# An antibody on the helices and hairpin of nuclear transport factor 2

The surface this antibody covered on fungal nuclear transport factor 2 took in the N-terminal helix, a short helix beside it, and a hairpin of two strands joined by a turn. Every binding call here came from predicted structures, and neither structures nor outcomes were measured.

Target sequence: MEQVAQQFTDYYYTTFDADRSQLAALYRPQSMLTFEGAQTQGAQAIVEKLASLPFQKVQHKVDTRDAQPTGDGQALVVLVTGMLLVDDGQNPLKFSQSFTLLPENGSFYVFNDIFRLNYG

Starting antibody variable domains: VH: QVQLVQSGAEVKKPGASVKVSCKASGYKVDTSSIHWVRQAPGQGLEWMGYIIFVNGVTNYHQNFKDRVTMTRDTSISTAYMELSRLRSDDTAVYYCARQRLVFPGRPGFDPWGQGTTVTVSS VL: DIVMSQSPSSLSASVGDRVTITCKSSQSLYFESAKKNILAWYQQKPGKSPKLLIYWADKLESGVPDRFSGSGSGTDFTLTISSLQPEDFATYYCQQLYNEFTFGQGTKLEIK

The predicted pose of the binder on its target:
Amino acid sequence: MEQVAQQFTDYYYTTFDADRSQLAALYRPQSMLTFEGAQTQGAQAIVEKLASLPFQKVQHKVDTRDAQPTGDGQALVVLVTGMLLVDDGQNPLKFSQSFTLLPENGSFYVFNDIFRLNYG
Amino acid sequence: QVQLVQSGAEVKKPGASVKVSCKASGYKVDTSSIHWVRQAPGQGLEWMGYIIFVNGVTNYHQNFKDRVTMTRDTSISTAYMELSRLRSDDTAVYYCARQRLVFPGRPGFDPWGQGTTVTVSS
Amino acid sequence: DIVMSQSPSSLSASVGDRVTITCKSSQSLYFESAKKNILAWYQQKPGKSPKLLIYWADKLESGVPDRFSGSGSGTDFTLTISSLQPEDFATYYCQQLYNEFTFGQGTKLEIK
Repeated sequence: MEQVAQQFTDYYYTTFDADRSQLAALYRPQSMLTFEGAQTQGAQAIVEKLASLPFQKVQHKVDTRDAQPTGDGQALVVLVTGMLLVDDGQNPLKFSQSFTLLPENGSFYVFNDIFRLNYG
Repeated sequence: QVQLVQSGAEVKKPGASVKVSCKASGYKVDTSSIHWVRQAPGQGLEWMGYIIFVNGVTNYHQNFKDRVTMTRDTSISTAYMELSRLRSDDTAVYYCARQRLVFPGRPGFDPWGQGTTVTVSS
Repeated sequence: DIVMSQSPSSLSASVGDRVTITCKSSQSLYFESAKKNILAWYQQKPGKSPKLLIYWADKLESGVPDRFSGSGSGTDFTLTISSLQPEDFATYYCQQLYNEFTFGQGTKLEIK
């Protein structure tokens, strides 16, 4: 379980920081993103939302990662806490992000994605 | 080296059950699903179902749903396929094959086990 | 189930020939979120297990010779061997991985 979560978050943040438009393959029409309280549904809409964020440069650093089974053991919940550097900013922003991964065709996709900056 | 090693050949009578094992080595098994595919003599490949190693979630083809059970034992990195109420037309080579749970996805089965011959005869 | 139809069912060819095998699916294999077609090609020699050649319809698996290539989109797909070698005589299968993971019936490639 932790190994799947590690592979997922390594790919997610590396891809996000390099070219977040490539994340569409992780989402489905039924997927939902809540980014700082704003909800978006659907793979294309989610990637458009992420691409529209006011970041020219971004770097995620994962500090903690937890994974648990949910949905009668079929789904995985992944919780990440960490630091985010945006553009040439001097002070990292703390964040928390939760993913729910559902099984599909012998693999997993992102069903829910919740992102929050931590102000303090 | 990534390997799937299957249990040995079986000879069964109609109405019996068979349980084939598939032991994985050379990689972290939680990062895969195991598919089962059979091949009758002189015939093509027939997909039977899969099991996700990390959580035990299964999906069976409708043709086998009533007779097949797929399980795994994570402590010994082994998947199992049990087919019950055997008929003579279940005579085939049974393969296990890995689908990786990687990001981005890499669909396709690699590696395959060596196959287990199951002969059903009276 | 998505039906996979291969053509031809068998073919004879000589070393050095260019060989083309086709595979047609009853439904589109285009996976919109990935923007790729979820189709694989396998080689199987007598008495051996299948070997993955191509994934995502056109991506060559590591360690597979570059004389193998895949192409196609939607419902129509092609495996090409650009210059046939003695070790290429085998049966070839396409497989869709959209759901139920069905295989084509196979194409047997024999030496002429």

Numbering runs sequentially along each chain, without an antibody numbering scheme. Antibody residues are marked heavy or light, and unmarked residues belong to the target. Each design was compared with its parent, the best design up to that point.

## Around the hairpin and the N terminus

The first design combined V to Y at heavy position 57 with E to G at light position 100. The valine had rested against Q74, while the glutamate had no lasting contact. The predicted hold on the target became far tighter, and this design became the parent.

Heavy Y57 reached both Q74 and P103. The backbones of light G100 and light L97 hydrogen-bonded to N105, and heavy Q99 met G106, though light S33 lost its backbone bond to A25. The larger ring probably covered more surface, and glycine may have let the light loop settle against the turn, but neither mutation was tested alone.

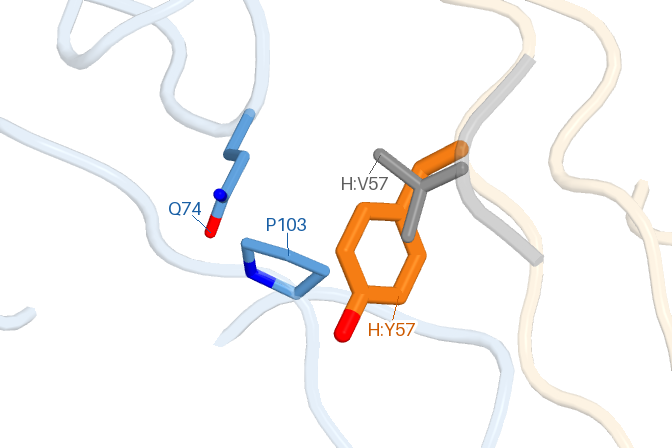
Heavy V to Y at position 57 beside Q74 and P103, with the old side chain gray, the new one orange and target residues blue. Here and below, any dashes link polar atoms that lie close in one sampled model; some don't hold up in repeat predictions, and the text doesn't count them.

Next came T to Y at heavy position 31, where threonine lay against Q7. The outcome was a large predicted loss of binding. No reliable pose emerged, so crowding of the helix by the bulky ring is only a possible explanation.

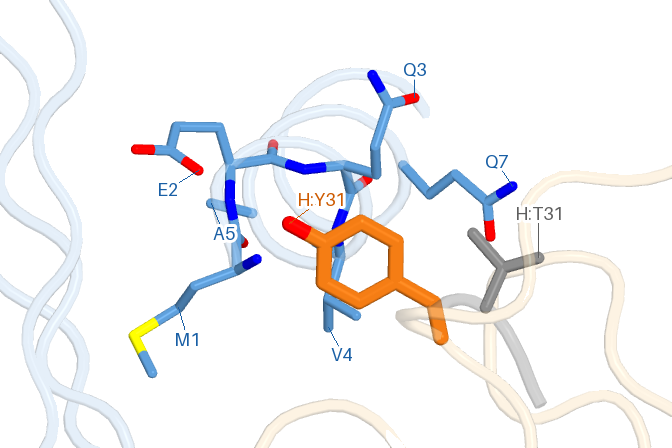
Heavy T to Y at position 31, laid onto the parent's pose near Q3, V4 and Q7.

Another design changed V to Y at heavy position 54, whose valine nestled among M1, V4 and F108. It was predicted to associate far less readily than the parent. The antibody could not be placed with confidence, perhaps because this hydrophobic recess had too little room for tyrosine.

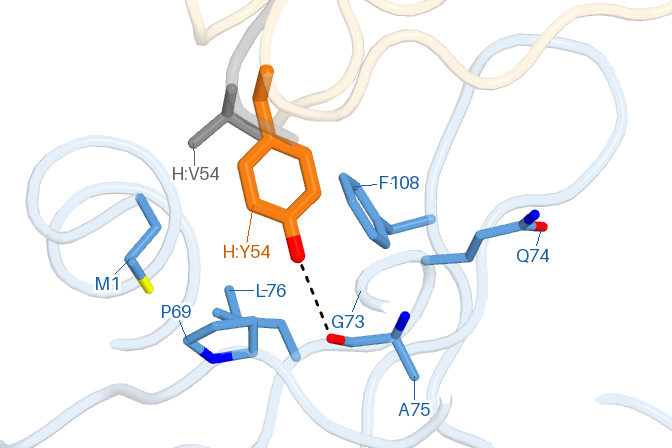
Heavy V to Y at position 54, with M1, Q74, L76 and F108.

## The second and third heavy loops

The mutation Q to R at heavy position 99 replaced a glutamine that bonded to the N105 backbone and touched G106. The binding outlook was likely negative, with a plainly weaker prediction. Arginine kept the bond, but both it and heavy I52 lost touch with G106, and light Y98 lost its backbone bond to N105. The longer, charged side chain may have disturbed the fit around the turn.

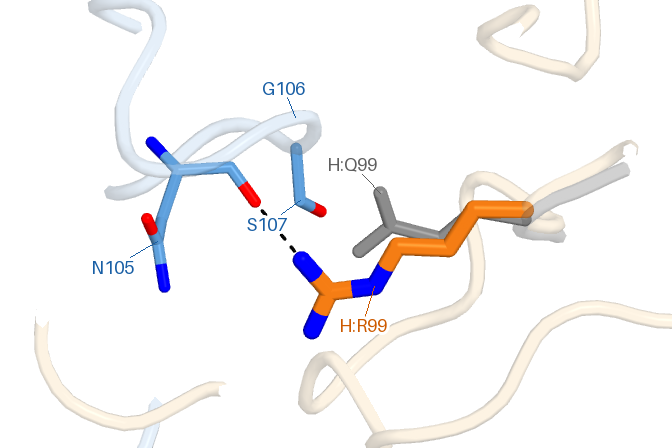
Heavy Q to R at position 99 beside N105, G106 and S107.

F to W at heavy position 103 came with L to I at light position 97. The phenylalanine had contacted Q7, F8 and Y11, and the leucine's backbone had bonded to N105. The modelled hold was far looser.

Tryptophan added contacts with V4 and F108 and hydrogen bonds to Q7 and S107, while light I97 lost the N105 bond and only grazed A18. The extra contacts did not explain the result, and either mutation could have been responsible.

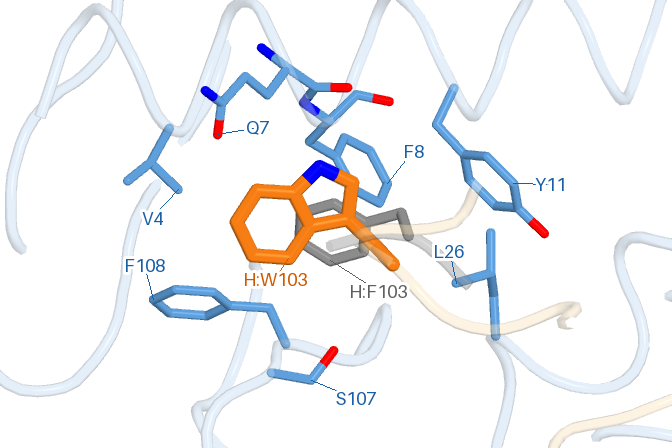
Heavy F to W at position 103 among V4, Q7, F8, Y11 and F108.

The next design paired I to A at heavy position 52 with V to Y at heavy position 54. The isoleucine had covered G106 and F108, and the valine had met M1, V4 and F108. The computed outcome was a large loss of binding, with no dependable pose. Shrinking a neighbour did not rescue the tyrosine.

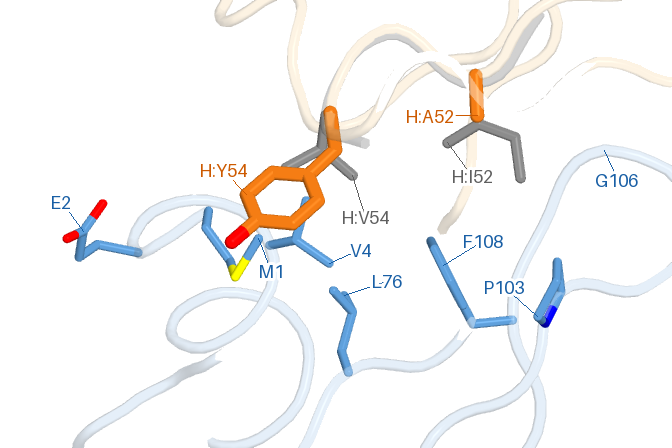
Heavy I to A at position 52 and V to Y at position 54, laid onto the parent's pose near M1, V4, G106 and F108.

V to K at heavy position 54 was joined by V to Y at heavy position 102. The former valine sat against M1, V4 and F108, while the latter just brushed Q7. This design was expected to associate far less readily than the parent. Its placement was uncertain. Burying lysine's charge among hydrophobic groups would be costly, although the tyrosine may also have contributed.

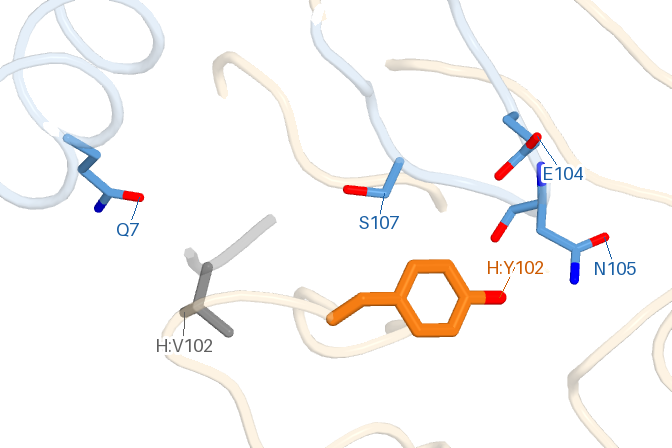
Heavy V to Y at position 102, laid onto the parent's pose near Q7, N105 and S107.

## Along the helices

At light position 34, A to I replaced an alanine that skimmed A25. The predicted binding outlook was neutral, and the parent stayed. Isoleucine made the same glancing contact, suggesting that extra bulk at this edge found little to cover.

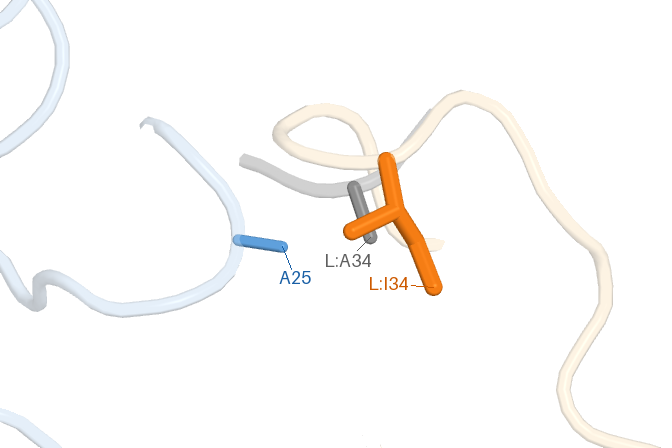
Light A to I at position 34 beside A25.

D to E at heavy position 30 lengthened a side chain that hydrogen-bonded to the M1 backbone. The predicted hold was tighter, and this design became the parent. Glutamate bonded to the backbones of both M1 and Q3 and lay against both residues. Its extra methylene probably gave the same acidic group better reach to the start of the helix, where backbone NH groups often lack partners.

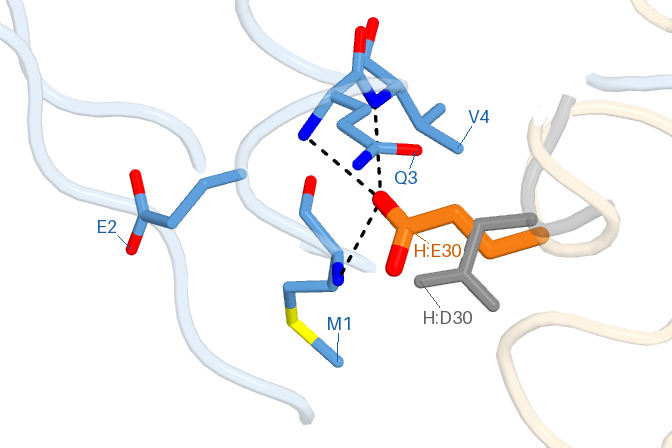
Heavy D to E at position 30 beside M1, E2, Q3 and V4.

Then came V to T at heavy position 102 with F to L at heavy position 103. In this parent, the valine grazed S107 and the phenylalanine contacted Q7, F8, Y11 and L26. The result was a large loss in predicted binding.

Threonine remained peripheral. Leucine kept F8 and Y11 and made a backbone bond to S107, but gave up Q7 and L26. Heavy T31 also lost Q7, and heavy S33 and heavy I52 stopped packing against G106. Leucine may have filled the space between the helices less well than a flat ring, though its effect was not isolated.

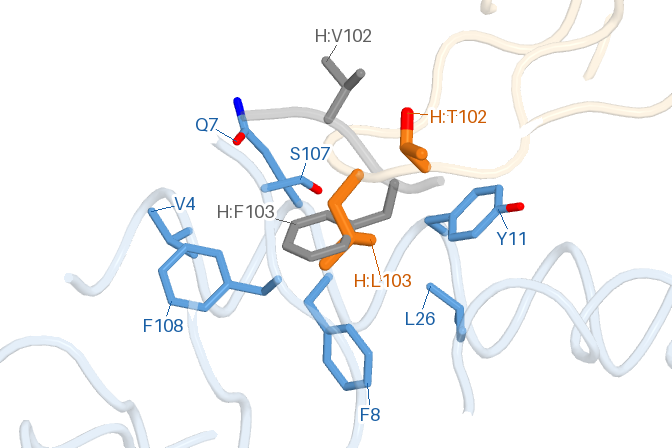
Heavy V to T at position 102 and F to L at position 103, with Q7, F8, Y11, L26 and S107.

## The hairpin turn and the light loops

I to V at heavy position 52 trimmed one carbon from a side chain touching G106 and F108. The design was modelled as associating far less readily than the parent. Valine retained F108 but lost G106. Because glycine has no side chain to offer, the antibody probably had to supply the reach.

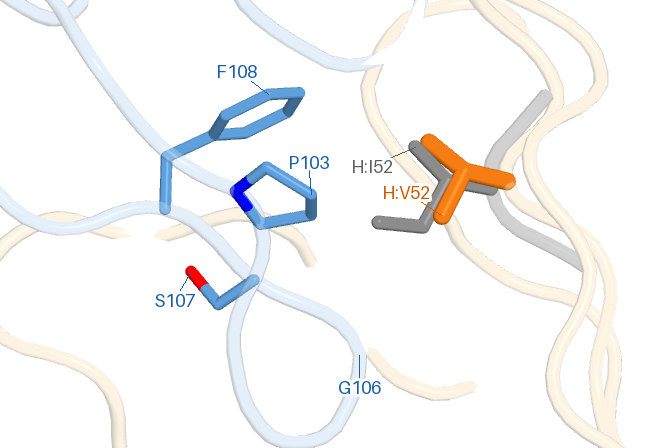
Heavy I to V at position 52 beside P103, G106 and F108.

S to K at light position 33 accompanied G to H at light position 100. The serine had rested on A24, and the glycine's backbone had bonded to N105. The computed binding outlook was strongly negative.

The pose shifted, and neither new residue held a consistent contact. Heavy T31 lost Q7, while heavy Q99 lost its N105 bond and G106 contact. Histidine may not have fitted where glycine did, but lysine could share the blame.

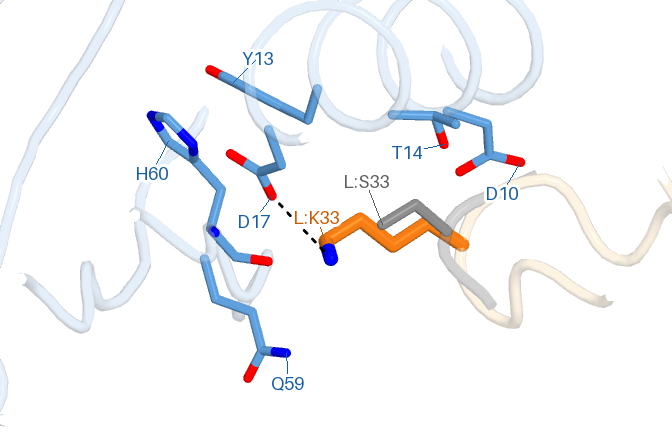
Light S to K at position 33, with the parent laid onto the new pose near D10, Y13, T14 and D17.

V to T at heavy position 54 was combined with G to S at light position 100, changing residues that met the M1, V4 and F108 cluster and N105, respectively. The predicted hold was far looser. The antibody adopted a different pose, with threonine brushing A24 and A25 and serine finding no stable partner. A hydroxyl in the hydrophobic recess, reduced backbone freedom in the light loop, or both could account for this.

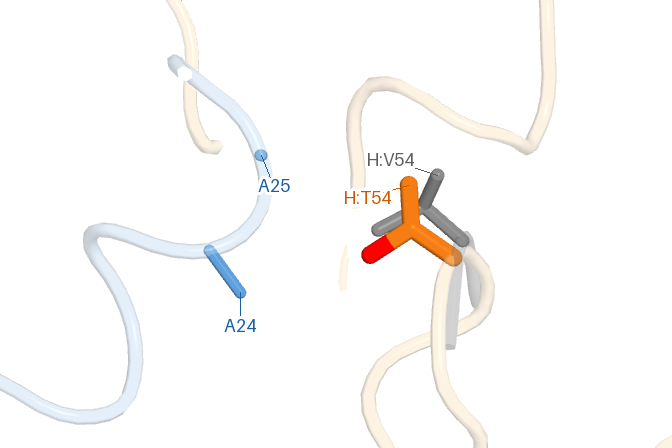
Heavy V to T at position 54, with the parent laid onto the new pose near A24 and A25.

## Between the first helix and the hairpin

K to E at heavy position 28 came with L to I at heavy position 101. The lysine had touched Q3, and the leucine had covered S107 and F108. The outcome was a predicted gain in binding, and both mutations passed into the new parent.

Each new residue kept the same partners. Heavy T31 picked up Q3, and light F31 and light S33 met A25, while heavy E30 lost Q3 and heavy N55 lost a bond to G73. A subtle resettling may have helped, but these exchanges did not clearly explain the gain.

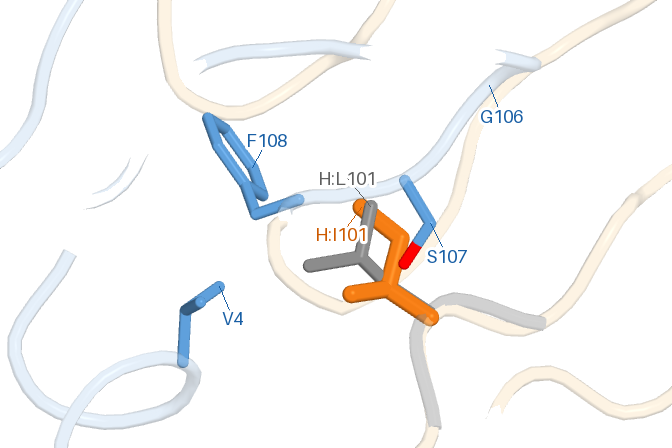
Heavy L to I at position 101 beside V4, S107 and F108.

Another design made V to G at heavy position 54 and P to S at heavy position 104. The valine had contacted M1, V4 and F108, and the proline had leaned on Y11. It was predicted to associate far less readily than the parent. No trustworthy pose was found. Both mutations removed hydrophobic surface and probably made their loops more flexible.

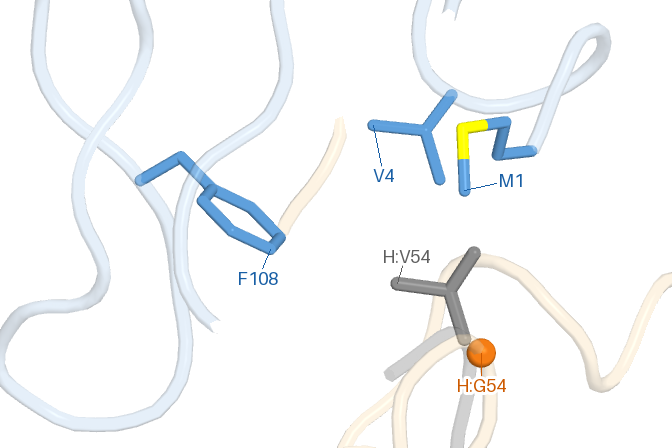
Heavy V to G at position 54, laid onto the parent's pose near M1, V4 and F108.

T to N at heavy position 31 was paired with F to Q at light position 101. The threonine had met Q3 and Q7, and the phenylalanine had lain against N105. The expected binding outlook was neutral, so the parent was kept.

Both replacements made only faint contact. New interactions may have compensated: heavy E30 rested on M1, heavy N55 bonded to G73, and the heavy I101 backbone bonded to Q7.

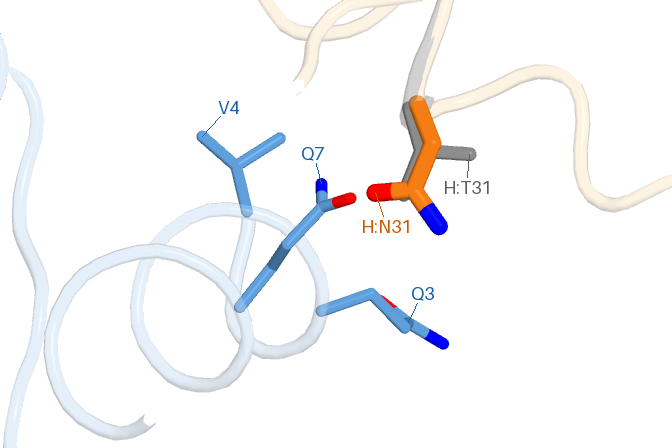
Heavy T to N at position 31 beside Q3, V4 and Q7.

## The whole interface

The best design carried heavy K to E at position 28, D to E at 30, V to Y at 57 and L to I at 101, plus light E to G at 100. Its interface was confidently modelled, and its predicted binding was far better than that of the starting antibody.

Final sequence: VH: QVQLVQSGAEVKKPGASVKVSCKASGYEVETSSIHWVRQAPGQGLEWMGYIIFVNGYTNYHQNFKDRVTMTRDTSISTAYMELSRLRSDDTAVYYCARQRIVFPGRPGFDPWGQGTTVTVSS VL: DIVMSQSPSSLSASVGDRVTITCKSSQSLYFESAKKNILAWYQQKPGKSPKLLIYWADKLESGVPDRFSGSGSGTDFTLTISSLQPEDFATYYCQQLYNGFTFGQGTKLEIK

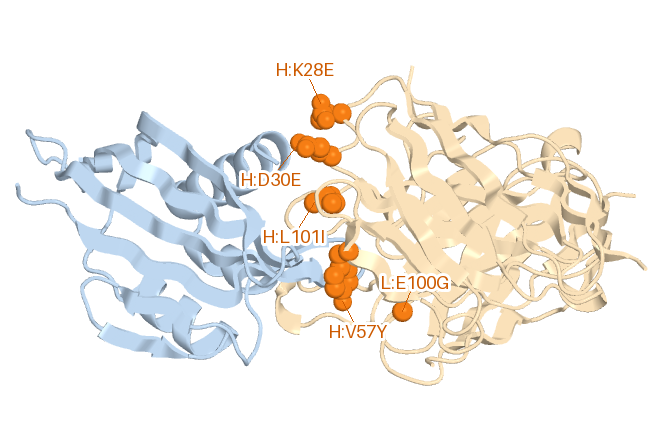
The final complex, with the target pale blue, the antibody pale orange and side chains that differ from the start as orange spheres.

On this target, the predictions favored closely fitted hydrophobic side chains: heavy I52 over G106 and F108, heavy V54 among M1, V4 and F108, heavy I101 along the hairpin, and heavy F103 between the helices. They also favored hydrogen bonds around N105 and G106, supplied by heavy S33, Y50 and Q99 and the backbones of light Y98 and G100. At the edges, the preferred design had glutamates near the N terminus and an aromatic heavy Y57 spanning Q74 and P103.

The predictions argued against tyrosine at heavy 31 or 54, a shorter side chain at heavy 52, and arginine at heavy 99. Replacing heavy F103 or light G100 also looked risky, although that evidence came only from paired mutations.